Side-chain changes in an antibody Fv against Coxiella ribosome hibernation promoting factor

The starting design is an antibody Fv modelled against ribosome hibernation promoting factor from Coxiella. All structures and binding outcomes here are computer predictions, not measurements.

Target sequence: MHIQMTGQGVDISPALRELTEKKLHRIQPCRDEISNIHIIFHINKLKKIVDANVKLPGSTINAQAESDDMYKTVDLLMHKLETQLSKYKAKKGDHR

Starting design: VH: QITLKESGPTLVKPTQTLTLTCTFSGFSLSTPGVALSWIRQPPGKALEWLASINYLDDKDYNPSLKSRLTVTKDTSKNQVVLTMTNMDPVDTATYYCARMYMMAPGYWGQGTLVTVSS VL: DIQMTQSPSSLSTSVGDRVTITCRASQDISIMLAWYQQKPGKAPKLLIYDASSLHSGVASRFSGSGSGTDFTFTISSLQPEDVATYFCQQVEDPPYTFGQGTKLEIK

Here is the predicted structure of the unmutated complex.
Amino acid sequence: MHIQMTGQGVDISPALRELTEKKLHRIQPCRDEISNIHIIFHINKLKKIVDANVKLPGSTINAQAESDDMYKTVDLLMHKLETQLSKYKAKKGDHR
Amino acid sequence: QITLKESGPTLVKPTQTLTLTCTFSGFSLSTPGVALSWIRQPPGKALEWLASINYLDDKDYNPSLKSRLTVTKDTSKNQVVLTMTNMDPVDTATYYCARMYMMAPGYWGQGTLVTVSS
Amino acid sequence: DIQMTQSPSSLSTSVGDRVTITCRASQDISIMLAWYQQKPGKAPKLLIYDASSLHSGVASRFSGSGSGTDFTFTISSLQPEDVATYFCQQVEDPPYTFGQGTKLEIK
């Protein structure tokens, strides 16, 4: 799994990078099928926004989250990604 | 400040190919995280999502229409183009392009009515 | 495909009244639901995303709630300018389907 992080008008602190990488490496399900994840951090006025683009065999998953705190936003994003990955796994496991 | 405008023919004949251009300003499709969708609305009916394209050139299509749709972008011109083949009178609709926000179409163009008729 | 069923299909009520519109998804969509307002001859306007979050510039009398399959859109005190068609959209799973809409009128 290759993780790419981009800051858009913001610097990604070492702490934020480490936390985000740690959470991504613990993500279930389908972790071993992910080839690339692109995480984008940005701010729109008071909103702390995180976007994700996740590459899977024959598919791409996109998710976005926002809140008033960047660390909280990362947690929200991880929940959205896990939901989408669970649906991907269910579809792939059911070949019918 | 974000604006989108659809342009193209307003009348096409059955079997012809429709090409619509969305020209936008206030954002770029080269900006990480940015995506744009095409949506249509037949007169008096529900909206129907057609296709999406993002900053990585990832494309997604409504499965019921996938064989007829192509979406492309020109980031240098701030344009996205929708091509729909084999038009039929049932495809008569207002066609919209929209910039996405939190996975939803958040900023819409004014729409362009396309009539498919002999 | 995830089907979105709105009710009621039309609604007539008075200025100042509380308006409630529901949307039901045929499958669990978590909170991945948006609400739109559309006036005749105009493009839709996004009001609510993530089931309950107000989009920028949207009046506070509009609200949304729900998760899973059952969602509610509320106007706390109807204003004359709120006459429109309202509809939901699921953004969980492609194709990203819309409800057929609820036409709101004032008596």

Numbering is sequential along each chain. The heavy chain lies across the target's strands: its CDR-H2 meets target H38, N53 and K55, while heavy-chain M102 and M103 in CDR-H3 form backbone hydrogen bonds to target Q64. The light chain faces a helix, where light-chain D50, E92 and D93 pair with target K80, K87 and K91, respectively. Each variant is built on the best design so far, the incumbent, and compared with it.

1. Heavy-chain Y55H+L56I+Y101F alters residues that hydrogen-bond to target H38, rest against N53 and hydrogen-bond to E66, respectively. The predicted effect is strongly negative. The variant cannot be placed reliably on the target. Losing both tyrosine hydroxyls may matter, but no single change can be blamed.

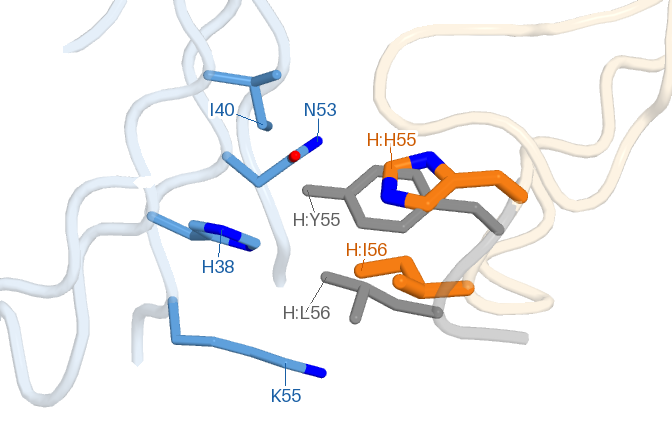
Heavy-chain Y55H+L56I near target H38, I40, N53 and K55, with old side chains gray, new ones orange and target residues blue. The close-ups each come from a single predicted structure, whose polar contacts are dashed; some don't hold up in repeat predictions, and the text doesn't count them.

2. Heavy-chain M103I + light-chain D50M replaces a methionine lying against target N62 and the aspartate paired with target K80. This variant scores far below the incumbent. Its pose is uncertain, so the cause can only be inferred: a salt bridge is removed, and a beta-branched residue may distort CDR-H3.

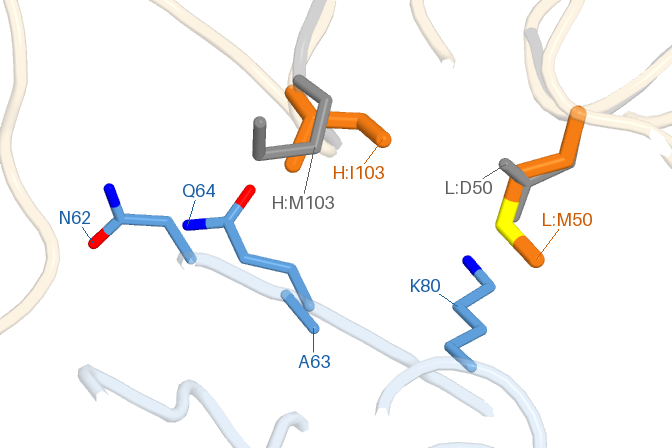
Heavy-chain M103I + light-chain D50M, overlaid on the incumbent's pose, near target N62, Q64 and K80.

3. Heavy-chain L56N puts an amide where leucine leans on target N53. The prediction is essentially unchanged, and the starting design stays. The asparagine hydrogen-bonds to N53, apparently an even trade for the packing.

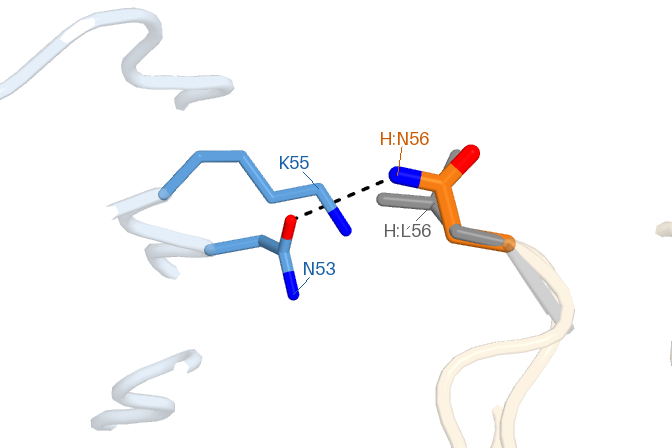
Heavy-chain L56N beside target N53 and K55.

4. Light-chain E92S shortens a CDR-L3 residue that lies along target K87 and forms a salt bridge with it. The result is a predicted gain, making this the incumbent. Serine only grazes target Q84 and K87, but contacts appear elsewhere: heavy-chain G33 with target Q64, heavy-chain Y55 with target I40, and light-chain I2 with target K87. Removing the glutamate may let the whole Fv settle better.

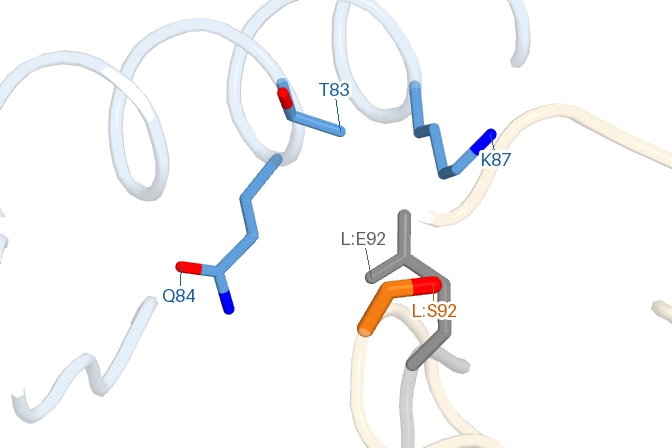
Light-chain E92S beside target T83, Q84 and K87.

5. Heavy-chain Y55T+M102I + light-chain Y49D changes a tyrosine touching target H38 and I40, a methionine covering target I49 and Q64 through E66, and a framework tyrosine hydrogen-bonded to E66. A large predicted loss follows. Isoleucine keeps the methionine's contacts, whereas threonine loses its hold and aspartate brings negative charge close to E66. The tyrosine replacements therefore seem the likelier causes.

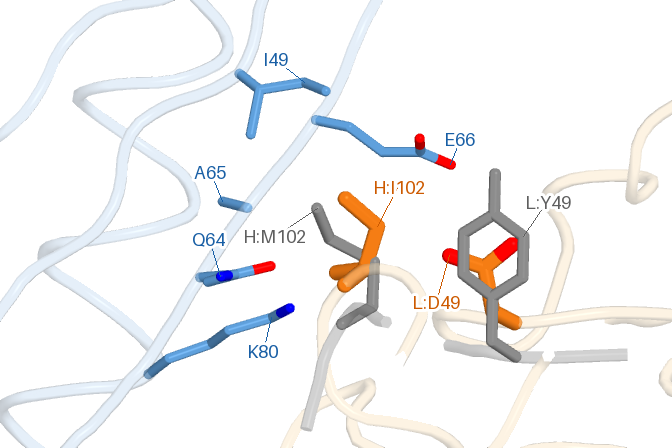
Heavy-chain M102I + light-chain Y49D near target I49, Q64, A65 and E66.

6. Heavy-chain P32S+Y101K + light-chain M32T replaces the proline against target Q8 and I40, the tyrosine bonded to E66, and the methionine spanning K80, T83 and Q84. It scores below the incumbent. Lysine forms a salt bridge with E66, but serine retains only Q8, threonine retains only K80, and heavy-chain M102 loses its backbone bond to target Q64. These losses plausibly outweigh the new charge pair.

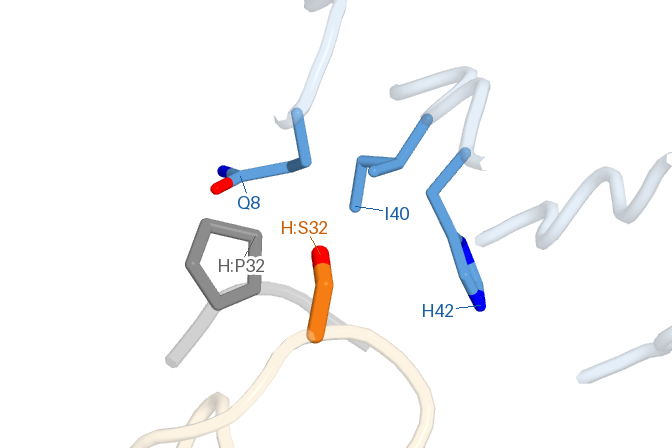
Heavy-chain P32S near target Q8, I40 and H42.

7. Light-chain D50P+S92G exchanges the partner of target K80 and the serine that brushes target Q84 and K87. The predicted effect is sharply negative, and no dependable pose emerges. Besides the missing salt bridge, rigid proline and flexible glycine could each alter the shape of their loops.

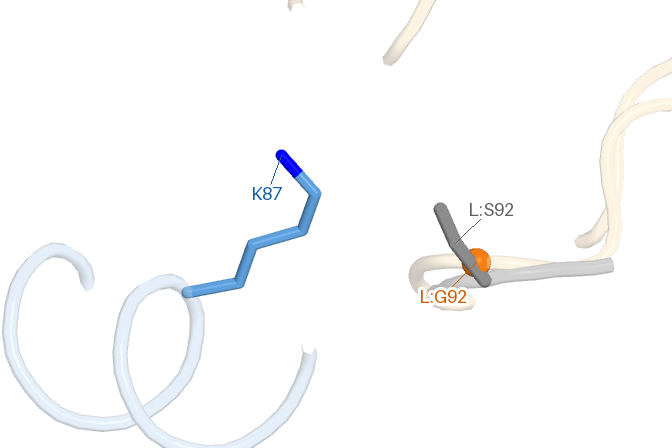
Light-chain S92G, overlaid on the incumbent's pose, beside target K87.

8. Heavy-chain T31L+P32E + light-chain I31M changes a threonine skimming target Q8, the proline on Q8 and I40, and an isoleucine against K80. The variant scores about level with the incumbent and is not kept. Leucine finds no lasting contact, glutamate holds only I40, and methionine reaches target L76 as well as K80. Small gains and losses may cancel.

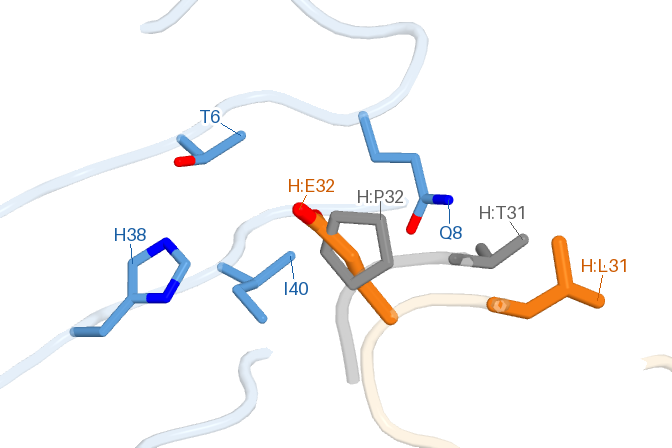
Heavy-chain T31L+P32E near target T6, Q8, H38 and I40.

9. Heavy-chain Y101L + light-chain V91T replaces the tyrosine bonded to target E66 and a valine with no stable target contact. The predicted effect is positive, and both changes carry forward. Neither new residue engages the target steadily. Elsewhere, heavy-chain M103 settles against target Q64 and light-chain S92 bonds to target K87, while light-chain D93 loses its salt bridge. These contacts do not clearly explain the gain, though the tyrosine's bond appears dispensable.

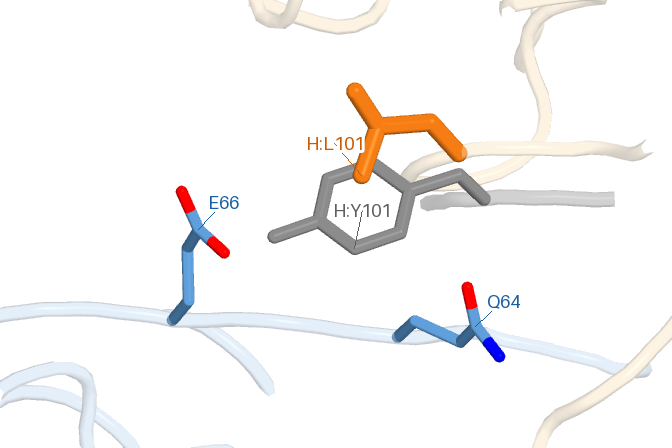
Heavy-chain Y101L near target Q64 and E66.

10. Heavy-chain A35I+L101Y + light-chain S92L changes two residues without steady target contacts and a serine hydrogen-bonded to target Q84 and K87. This variant scores above the incumbent and replaces it. Isoleucine reaches target N62, the restored tyrosine bonds to E66 again, and light-chain L92 lies across target T83, Q84 and K87. Added packing on both strand and helix probably helps, although the contributions cannot be separated.

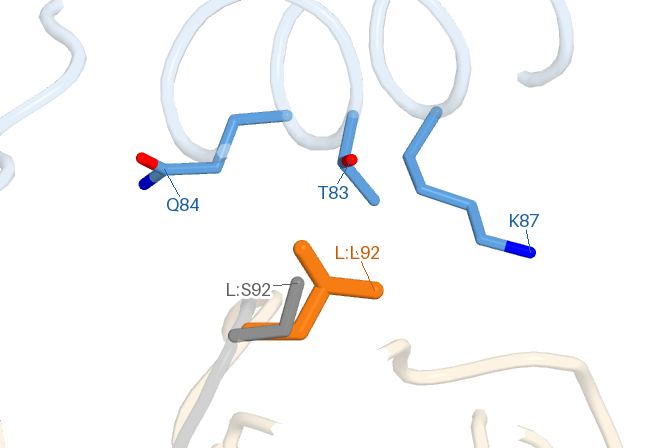
Light-chain S92L beside target T83, Q84 and K87.

11. Heavy-chain M102D puts an acid in place of the methionine that covers target Q64, A65 and E66. The predicted loss is large. Aspartate bonds to the backbone of Q64 and forms a salt bridge with target K80, yet no longer covers A65 or E66. This lone change suggests that the site needs nonpolar bulk: a new salt bridge may not repay the cost of stripping water from a carboxylate.

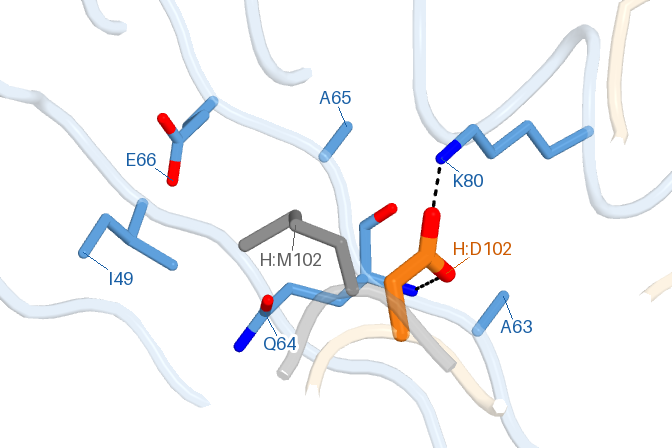
Heavy-chain M102D among target Q64, A65, E66 and K80.

12. Heavy-chain Y101K + light-chain M32R replaces the tyrosine bonded to target E66 and the methionine resting on K80 and T83. The predicted effect is negative. The new lysine sits near target K47, and the arginine, though bonded to target Q84, lies close to K80. Repulsion between positive charges is a likely explanation.

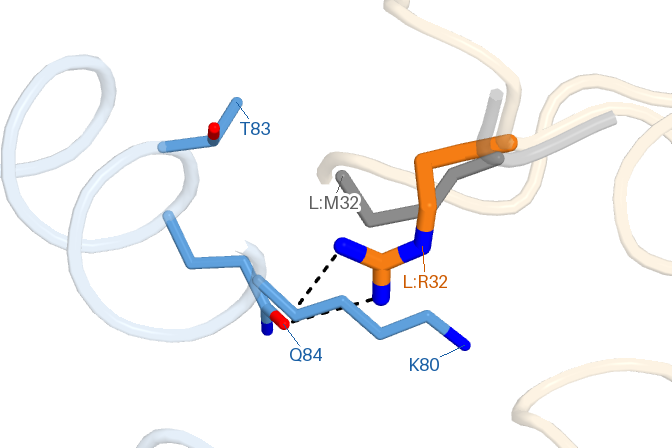
Light-chain M32R near target K80, T83 and Q84.

13. Heavy-chain L56V+D58L+Y101D alters the leucine on target N53, the aspartate engaging N53, K55 and T60, and the tyrosine bonded to E66. It scores far below the incumbent. Valine loses steady contact, the new leucine keeps only T60, and the new aspartate just brushes target Q64. Giving up the hydrogen bond and salt bridge of heavy-chain D58 may be costly, though that change is not isolated.

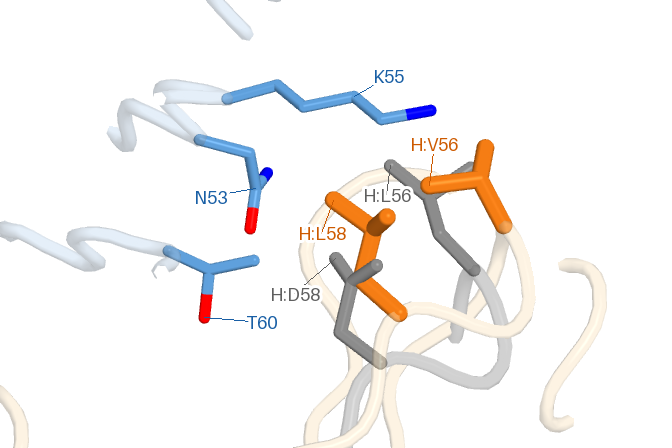
Heavy-chain L56V+D58L near target N53, K55 and T60.

14. Heavy-chain I35T + light-chain D50Y+P94R changes the isoleucine on target N62, the aspartate paired with K80, and a proline whose backbone bonds to K91. The outcome is a large predicted loss, with no trustworthy pose to inspect. Removing an acid and adding a base probably suits the lysine-rich helix poorly.

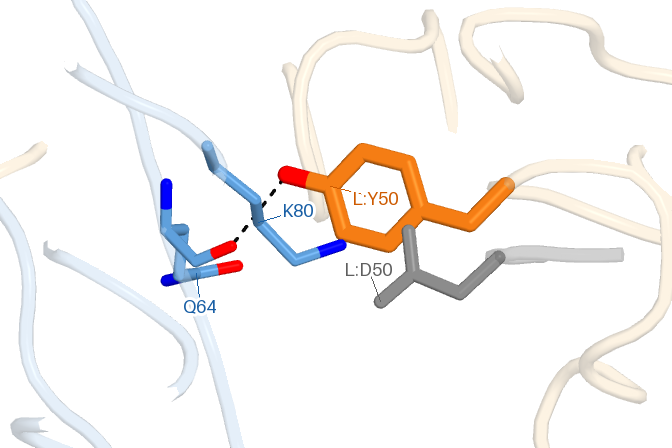
Light-chain D50Y near target Q64 and K80.

15. Heavy-chain L56N + light-chain L92Y replaces one leucine on target N53 and another across T83, Q84 and K87. The predicted effect is strongly negative. Asparagine again bonds to N53, while tyrosine keeps only K87, and light-chain Q27 and P94 lose their hydrogen bonds to the helix. Since L56N alone is neutral in an earlier background, the bulky tyrosine is the likelier cause.

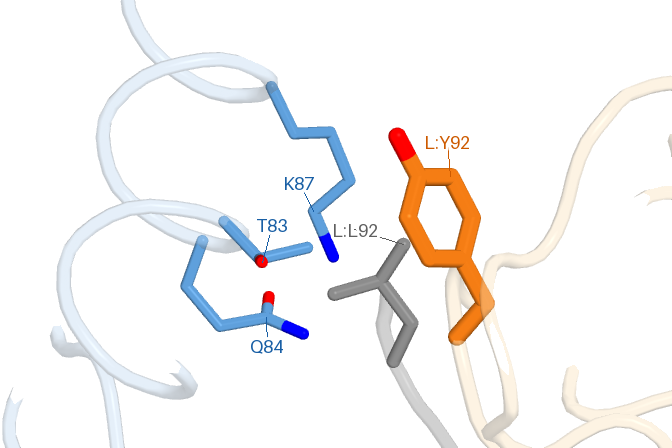
Light-chain L92Y beside target T83, Q84 and K87.

16. Light-chain D28Y+L92F changes an aspartate that now lacks a steady target contact and the same leucine on target T83, Q84 and K87. This variant scores below the incumbent. Tyrosine finds no stable partner. Phenylalanine rests on T83 and K87 and makes backbone bonds to Q84 and K87, but light-chain P94 again loses its bond to target K91. An aromatic ring here may displace CDR-L3.

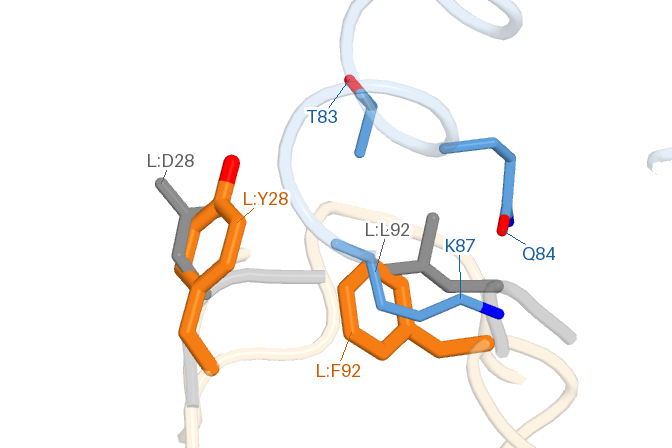
Light-chain D28Y+L92F with target T83, Q84 and K87.

The best design overall is variant 10, whose predicted binding is far better than the start's. Its net changes are heavy-chain A35I and light-chain V91T+E92L.

Final design: VH: QITLKESGPTLVKPTQTLTLTCTFSGFSLSTPGVILSWIRQPPGKALEWLASINYLDDKDYNPSLKSRLTVTKDTSKNQVVLTMTNMDPVDTATYYCARMYMMAPGYWGQGTLVTVSS VL: DIQMTQSPSSLSTSVGDRVTITCRASQDISIMLAWYQQKPGKAPKLLIYDASSLHSGVASRFSGSGSGTDFTFTISSLQPEDVATYFCQQTLDPPYTFGQGTKLEIK

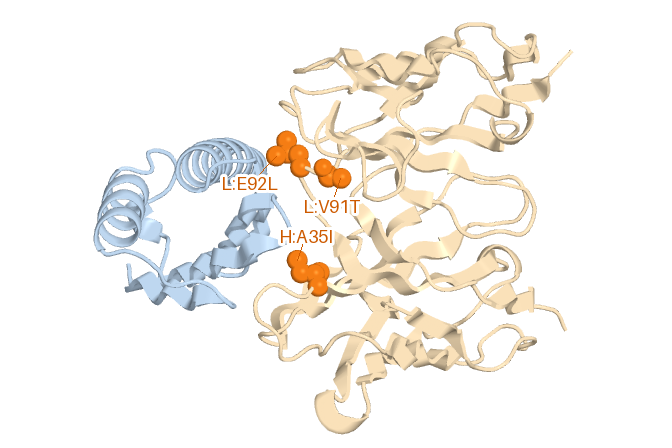
The final complex, with the target pale blue, the binder pale orange and side chains that differ from the start shown as orange spheres.

On the target's strands, the predictions favor nonpolar packing surrounded by polar contacts. The clearest case is heavy-chain M102 over target Q64, A65 and E66, with heavy-chain M103 and I35 nearby on target N62. Evidence from combined changes also supports keeping heavy-chain Y55 against target H38 and I40, heavy-chain D58 opposite target K55, and light-chain Y49 beside target E66. Heavy-chain position 56 accepts leucine or asparagine, and position 101 tyrosine or leucine.

Along the helix, the predictions favor methionine at light-chain position 32, leucine at 92 and an acid at 50, facing target K80. Every variant lacking that acid loses a reliable pose, although each carries other changes too. They disfavor an acid at heavy-chain position 102, glutamate or aromatic rings at light-chain position 92, and like charges beside target K47, E66 or K80. On this surface, a new salt bridge is not expected to make up for lost packing.